The target was an HTH arsR-type domain-containing protein from Leptolinea.

Target sequence: MQALADPTRLIILRLIRAMSMTNTDMAAYLGLARPTVSIHARILREAGLIRSWEEGRVTRHEIDPAAVHKLFRDLEKFLDLPSE

Starting antibody Fv, with its heavy chain (HC) and light chain (LC) each numbered sequentially: VH: QVQLQESGPGLVKPSETLSLTCTVSGGSVSNNKVTWGWIRQPPGKGLEWIGSIFVPGSTQYNPSLKSRVTISVDTSKNQFSLKMNSMTAADTAVYYCAREDFIIDSPTRILIPTGFQYWGQGTLVTVSS VL: QSALTQPPSVSGAPGQRVAISCTGSSANIGFFNEVHWYQQLPRTAPKLLIYGNSNRPSGVPDRFSGSQSGTSASLVITGLQPEDEADYFCQSLDDNLRAHVFGTGTKVTVL

All structures and binding effects described here were predicted by computation, and none was measured.

Round 1 made the substitutions HC F54L/LC F32Y, and predicted binding was reduced. They replaced a ring in CDR-H2 with an aliphatic side chain and added a hydroxyl in CDR-L1. Neither design could be placed reliably on the target, so contacts offered no explanation. The starting design remained the reference, the best design so far.

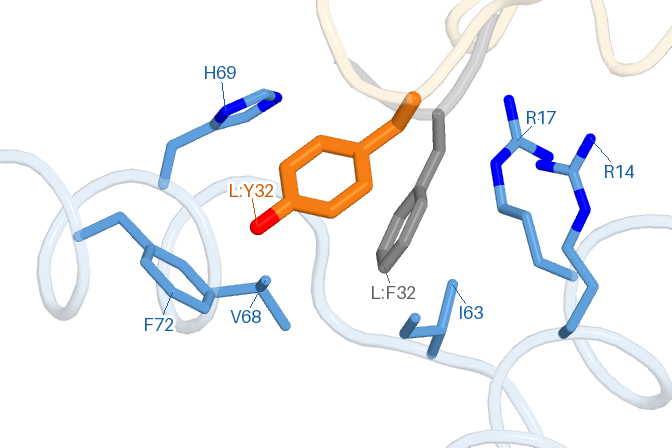
LC F32Y is shown with target Arg14, Arg17, Ile63 and Val68, with the old side chain gray, the new one orange and target residues blue. Each close-up shows one of several predicted models, with close polar atoms joined by dashes; the text goes by what most predictions agree on, which may be fewer bonds.

In round 2, LC F32Q/L93F lowered computed binding. CDR-L1 traded a ring for a polar amide while CDR-L3 gained a ring. The binding mode stayed uncertain, leaving the cause unknown, and neither substitution was kept.

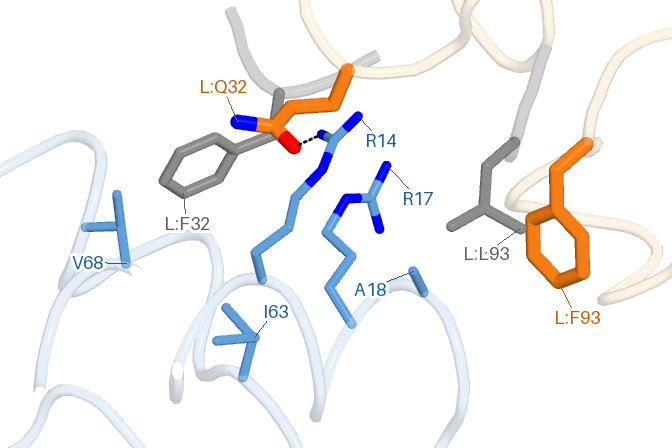
LC F32Q/L93F is shown with target Arg14, Arg17, Ala18, Ile63 and Val68.

Round 3 tried LC F32W alone, and predicted binding improved greatly. The antibody now took a well-defined position, with LC Trp32 against target Leu13, Arg17, Ile63 and Val68 and its backbone hydrogen-bonded to target Arg14 and Arg17. The large indole probably filled this mostly hydrophobic patch better than phenylalanine could. This design became the reference.

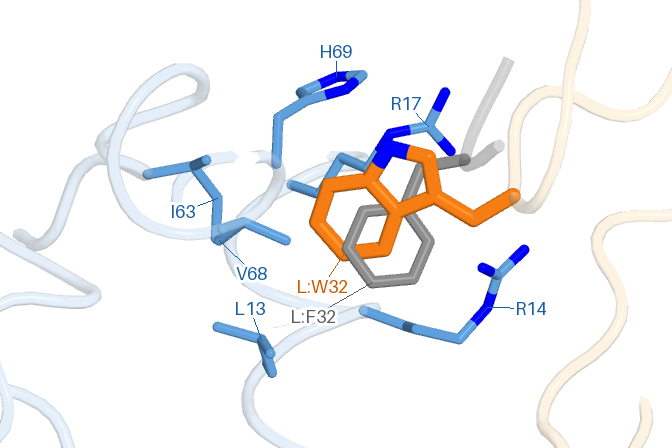
LC F32W is shown with target Leu13, Arg14, Arg17, Ile63 and Val68.

With HC S58N/LC W32G in round 4, computed binding went down sharply. HC Ser58, in CDR-H2, had hydrogen-bonded to target Asp25 through both backbone and side chain, but the variant had no dependable placement. Removing the entire indole of LC Trp32 seemed the likelier cause, although the two substitutions were not separated.

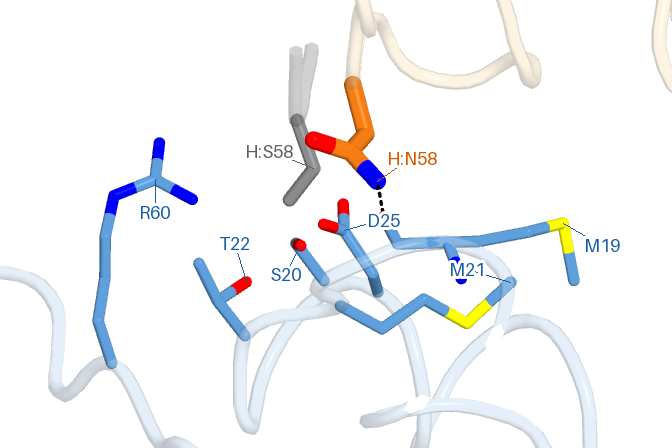
HC S58N is shown with target Met19, Thr22, Asp25 and Arg60.

Round 5 introduced HC S58R, which reduced predicted binding. The arginine formed a salt bridge with target Asp25 and a hydrogen bond to Thr22, but lay near the target's positively charged Arg60. HC Phe102 also lost its contacts with target Tyr29. Repulsion and disturbed packing may have outweighed the new salt bridge.

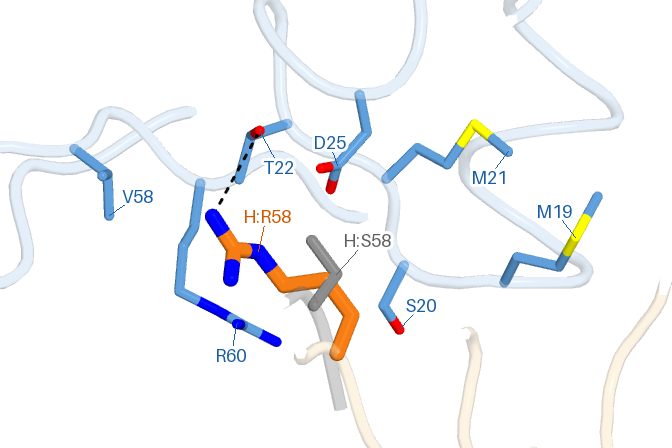
HC S58R is shown with target Thr22, Asp25 and Arg60.

In round 6, HC I103Y/LC E34D caused a large drop in computed binding, and the complex was no longer well defined. HC Ile103, in CDR-H3, had only grazed target Tyr29, while LC Glu34, in CDR-L1, had formed a salt bridge with target Arg14. The shorter aspartate may have fallen out of reach, or the bulky tyrosine may have crowded the interface.

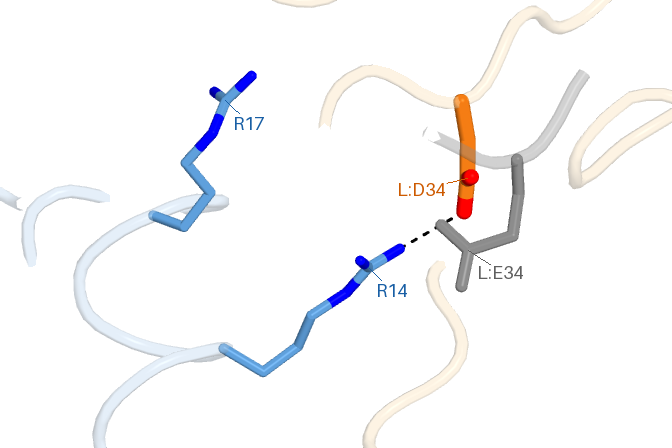
LC E34D is shown with target Arg14 and Arg17.

Round 7 brought HC T59E/LC F31H, and predicted binding was greatly reduced. HC Thr59 had lightly touched target Met19 and Arg60, and LC Phe31 had rested against target Phe72. Neither replacement held a steady contact, and HC Phe102 came away from target Tyr29. The more polar histidine was plausibly a poor partner for Phe72, though the new charge in CDR-H2 could also have contributed.

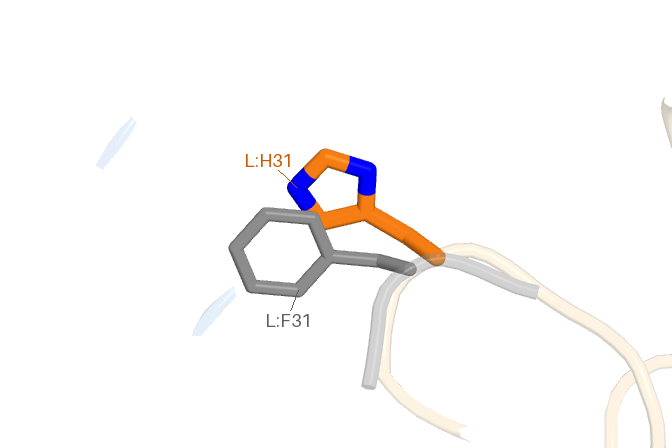
LC F31H is shown with the old binder overlaid on the new pose and no target residue near enough to draw.

After HC I104S in round 8, computed binding fell steeply. This CDR-H3 isoleucine had packed against target Ile11, whereas serine made no lasting contact. HC Asn32 and Lys33 also lost their hydrogen bonds to the backbone of target Ala28 and Tyr29. New CDR-H2 contacts did not compensate, suggesting that a hydrophobic side chain here helped seat the neighboring loops.

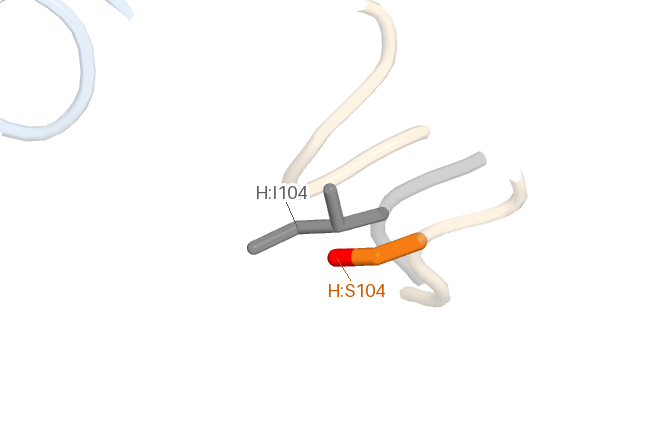
HC I104S is shown with the old binder overlaid on the new pose and no target residue within drawing distance.

Round 9 tested HC I103L/P113I, and predicted binding improved. HC Leu103 brushed target Tyr29 as isoleucine had, while HC Ile113 kept proline's faint contact with target Arg14 and added one with Ala18. Elsewhere, HC Phe54 reached target Tyr29, and LC Trp32 lost its backbone hydrogen bond to target Arg14. These small shifts did not clearly explain the gain, though CDR-H3 may have settled more comfortably. Both substitutions entered the reference.

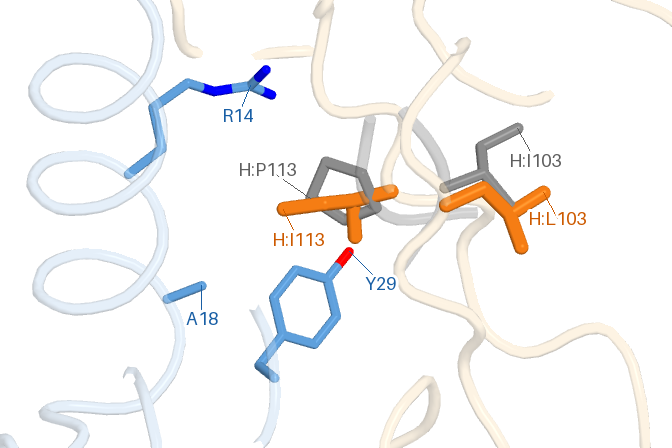
HC I103L/P113I is shown with target Arg14, Ala18 and Tyr29.

In round 10, HC I53W/Q60Y sent computed binding down. HC Tyr60 lay against target Met19 as glutamine had, but HC Trp53 lost isoleucine's marginal contact with it. HC Ser52 also left Met19, and HC Ser58 lost hydrogen bonds to target Thr22 and Asp25. Two large rings may have displaced CDR-H2.

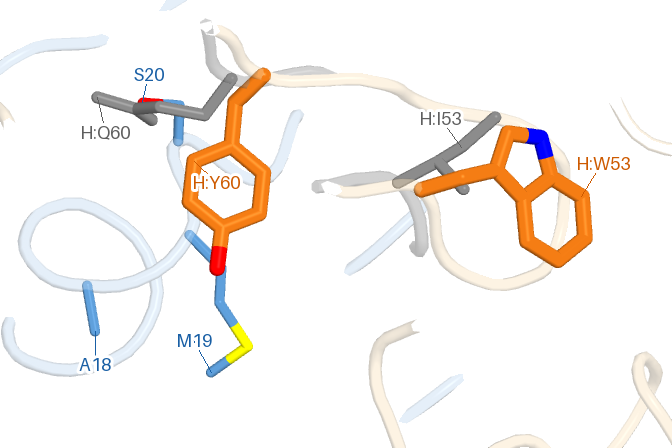
HC I53W/Q60Y is shown with target Ala18, Met19 and Ser20.

Round 11 combined HC S58R/LC D95S, which greatly reduced predicted binding. HC Arg58 again paired with target Asp25 while sitting close to Arg60. In CDR-L3, LC Asp95 had formed a salt bridge with target Arg17 and touched Pro65, but serine offered only a hydrogen bond to Arg17. HC Phe102 also withdrew from target Leu15 and Ala18. Losing a charge pair probably added to the cost of the arginine.

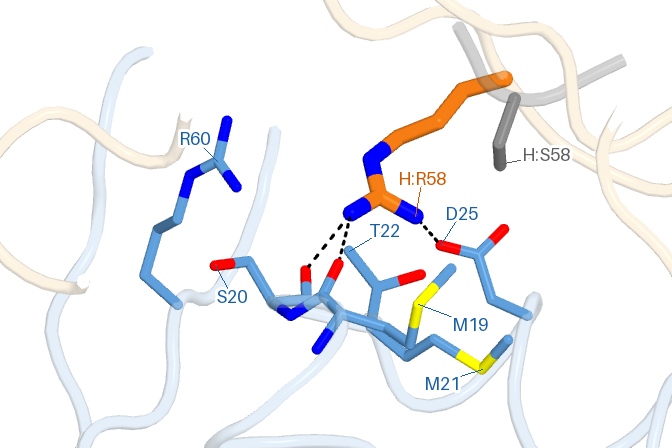
HC S58R is shown with target Met19, Ser20, Asp25 and Arg60, with the old binder overlaid on the new pose.

HC I53L/F102Y, in round 12, left predicted binding essentially unchanged. HC Leu53 stayed at the fringe of target Met19. HC Tyr102 kept phenylalanine's packing against target Leu15, Ala18, Met19 and Tyr29 and its backbone hydrogen bond to Tyr29, though it lost Met21. The patch appeared to accept either ring, and the reference stayed as it was.

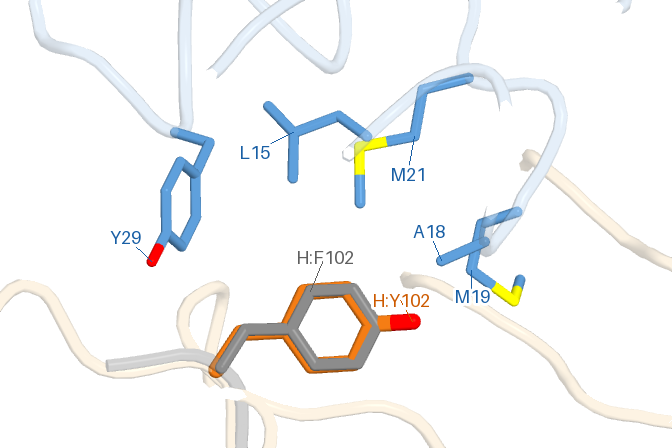
HC F102Y is shown with target Leu15, Ala18, Met19, Met21 and Tyr29.

When round 13 made HC F102E/LC R98K, computed binding went far down, and no reliable complex emerged. Glutamate would have put a charge into the hydrophobic patch covered by HC Phe102. Lysine kept the charge of LC Arg98, in CDR-L3, but may not have reproduced both its salt bridge to target Glu62 and its hydrogen bond to the Ile63 backbone. Either substitution could have been responsible.

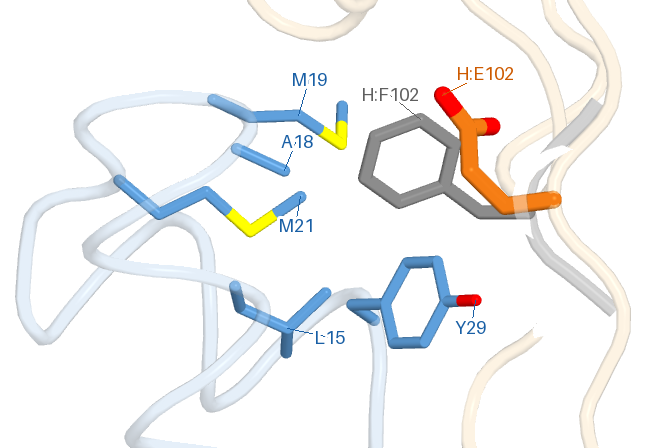
HC F102E is shown with target Leu15, Ala18, Met19, Met21 and Tyr29.

Round 14 applied HC S58N/LC N33Q, and computed binding went up. HC Ser58 had contacted target Met21, Thr22 and Asp25; asparagine hydrogen-bonded to Asp25, Arg60 and the Met19 backbone. A neutral amide both donates and accepts hydrogen bonds, which probably suited these opposite charges. LC Gln33 packed against target Arg17, which asparagine had only skimmed, and LC Asp95 gained packing with target Arg17, Ile63 and His69. Neither substitution could be credited alone, and both joined the reference.

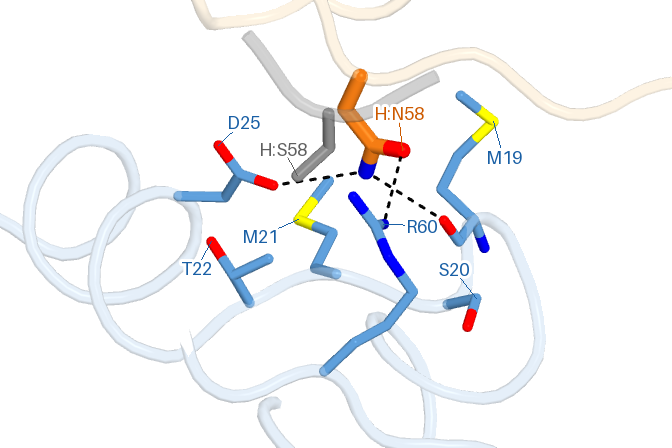
HC S58N is shown with target Met19, Met21, Thr22, Asp25 and Arg60.

In round 15, HC S52V/L111W strongly reduced predicted binding and left the antibody's position uncertain. HC Ser52 had sat against target Met19. HC Leu111, in CDR-H3, had nestled among target Ile11, Arg14 and Leu15, with its backbone hydrogen-bonded to Arg14. Both replacements were larger, so crowding at either site was a plausible cause.

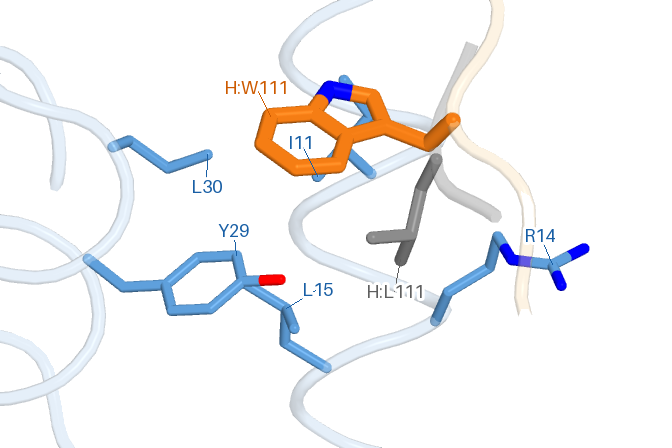
HC L111W is shown with target Ile11, Arg14, Leu15, Tyr29 and Leu30.

The best design overall was the reference from round 14, carrying HC S58N/I103L/P113I and LC F32W/N33Q. Its predicted binding was greatly improved over the start.

Final design: VH: QVQLQESGPGLVKPSETLSLTCTVSGGSVSNNKVTWGWIRQPPGKGLEWIGSIFVPGNTQYNPSLKSRVTISVDTSKNQFSLKMNSMTAADTAVYYCAREDFLIDSPTRILIITGFQYWGQGTLVTVSS VL: QSALTQPPSVSGAPGQRVAISCTGSSANIGFWQEVHWYQQLPRTAPKLLIYGNSNRPSGVPDRFSGSQSGTSASLVITGLQPEDEADYFCQSLDDNLRAHVFGTGTKVTVL

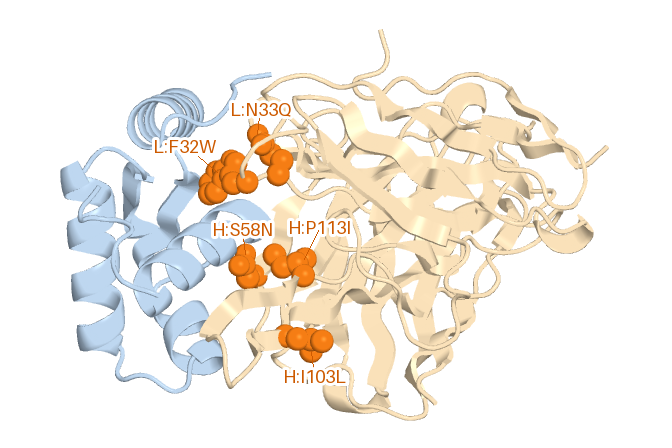
The whole final complex is shown with the target pale blue, the binder pale orange and side chains that differ from the start as orange spheres.

The predictions favored a binder that covered two hydrophobic areas of the target. One, formed by Leu13, Ile63, Val68 and Phe72, took tryptophan at LC 32, the clearest single gain, with LC Phe31 beside it. The other, spanning Ile11, Leu15, Ala18, Met19 and Tyr29, took an aromatic ring at HC 102 and aliphatic side chains at HC 104 and 111. Around these, the favored design paired LC Glu34 and Asp95 with target Arg14 and Arg17, matched LC Arg98 to target Glu62, and placed a neutral amide at HC 58 between target Asp25 and Arg60.

The predictions argued most directly against arginine at HC 58 and serine at HC 104. With less certainty, because the substitutions came in pairs, they also disfavored small or polar replacements for the aromatic contacts, shortened or neutralized salt-bridge partners, and added bulk at HC 52, 53, 60 or 111.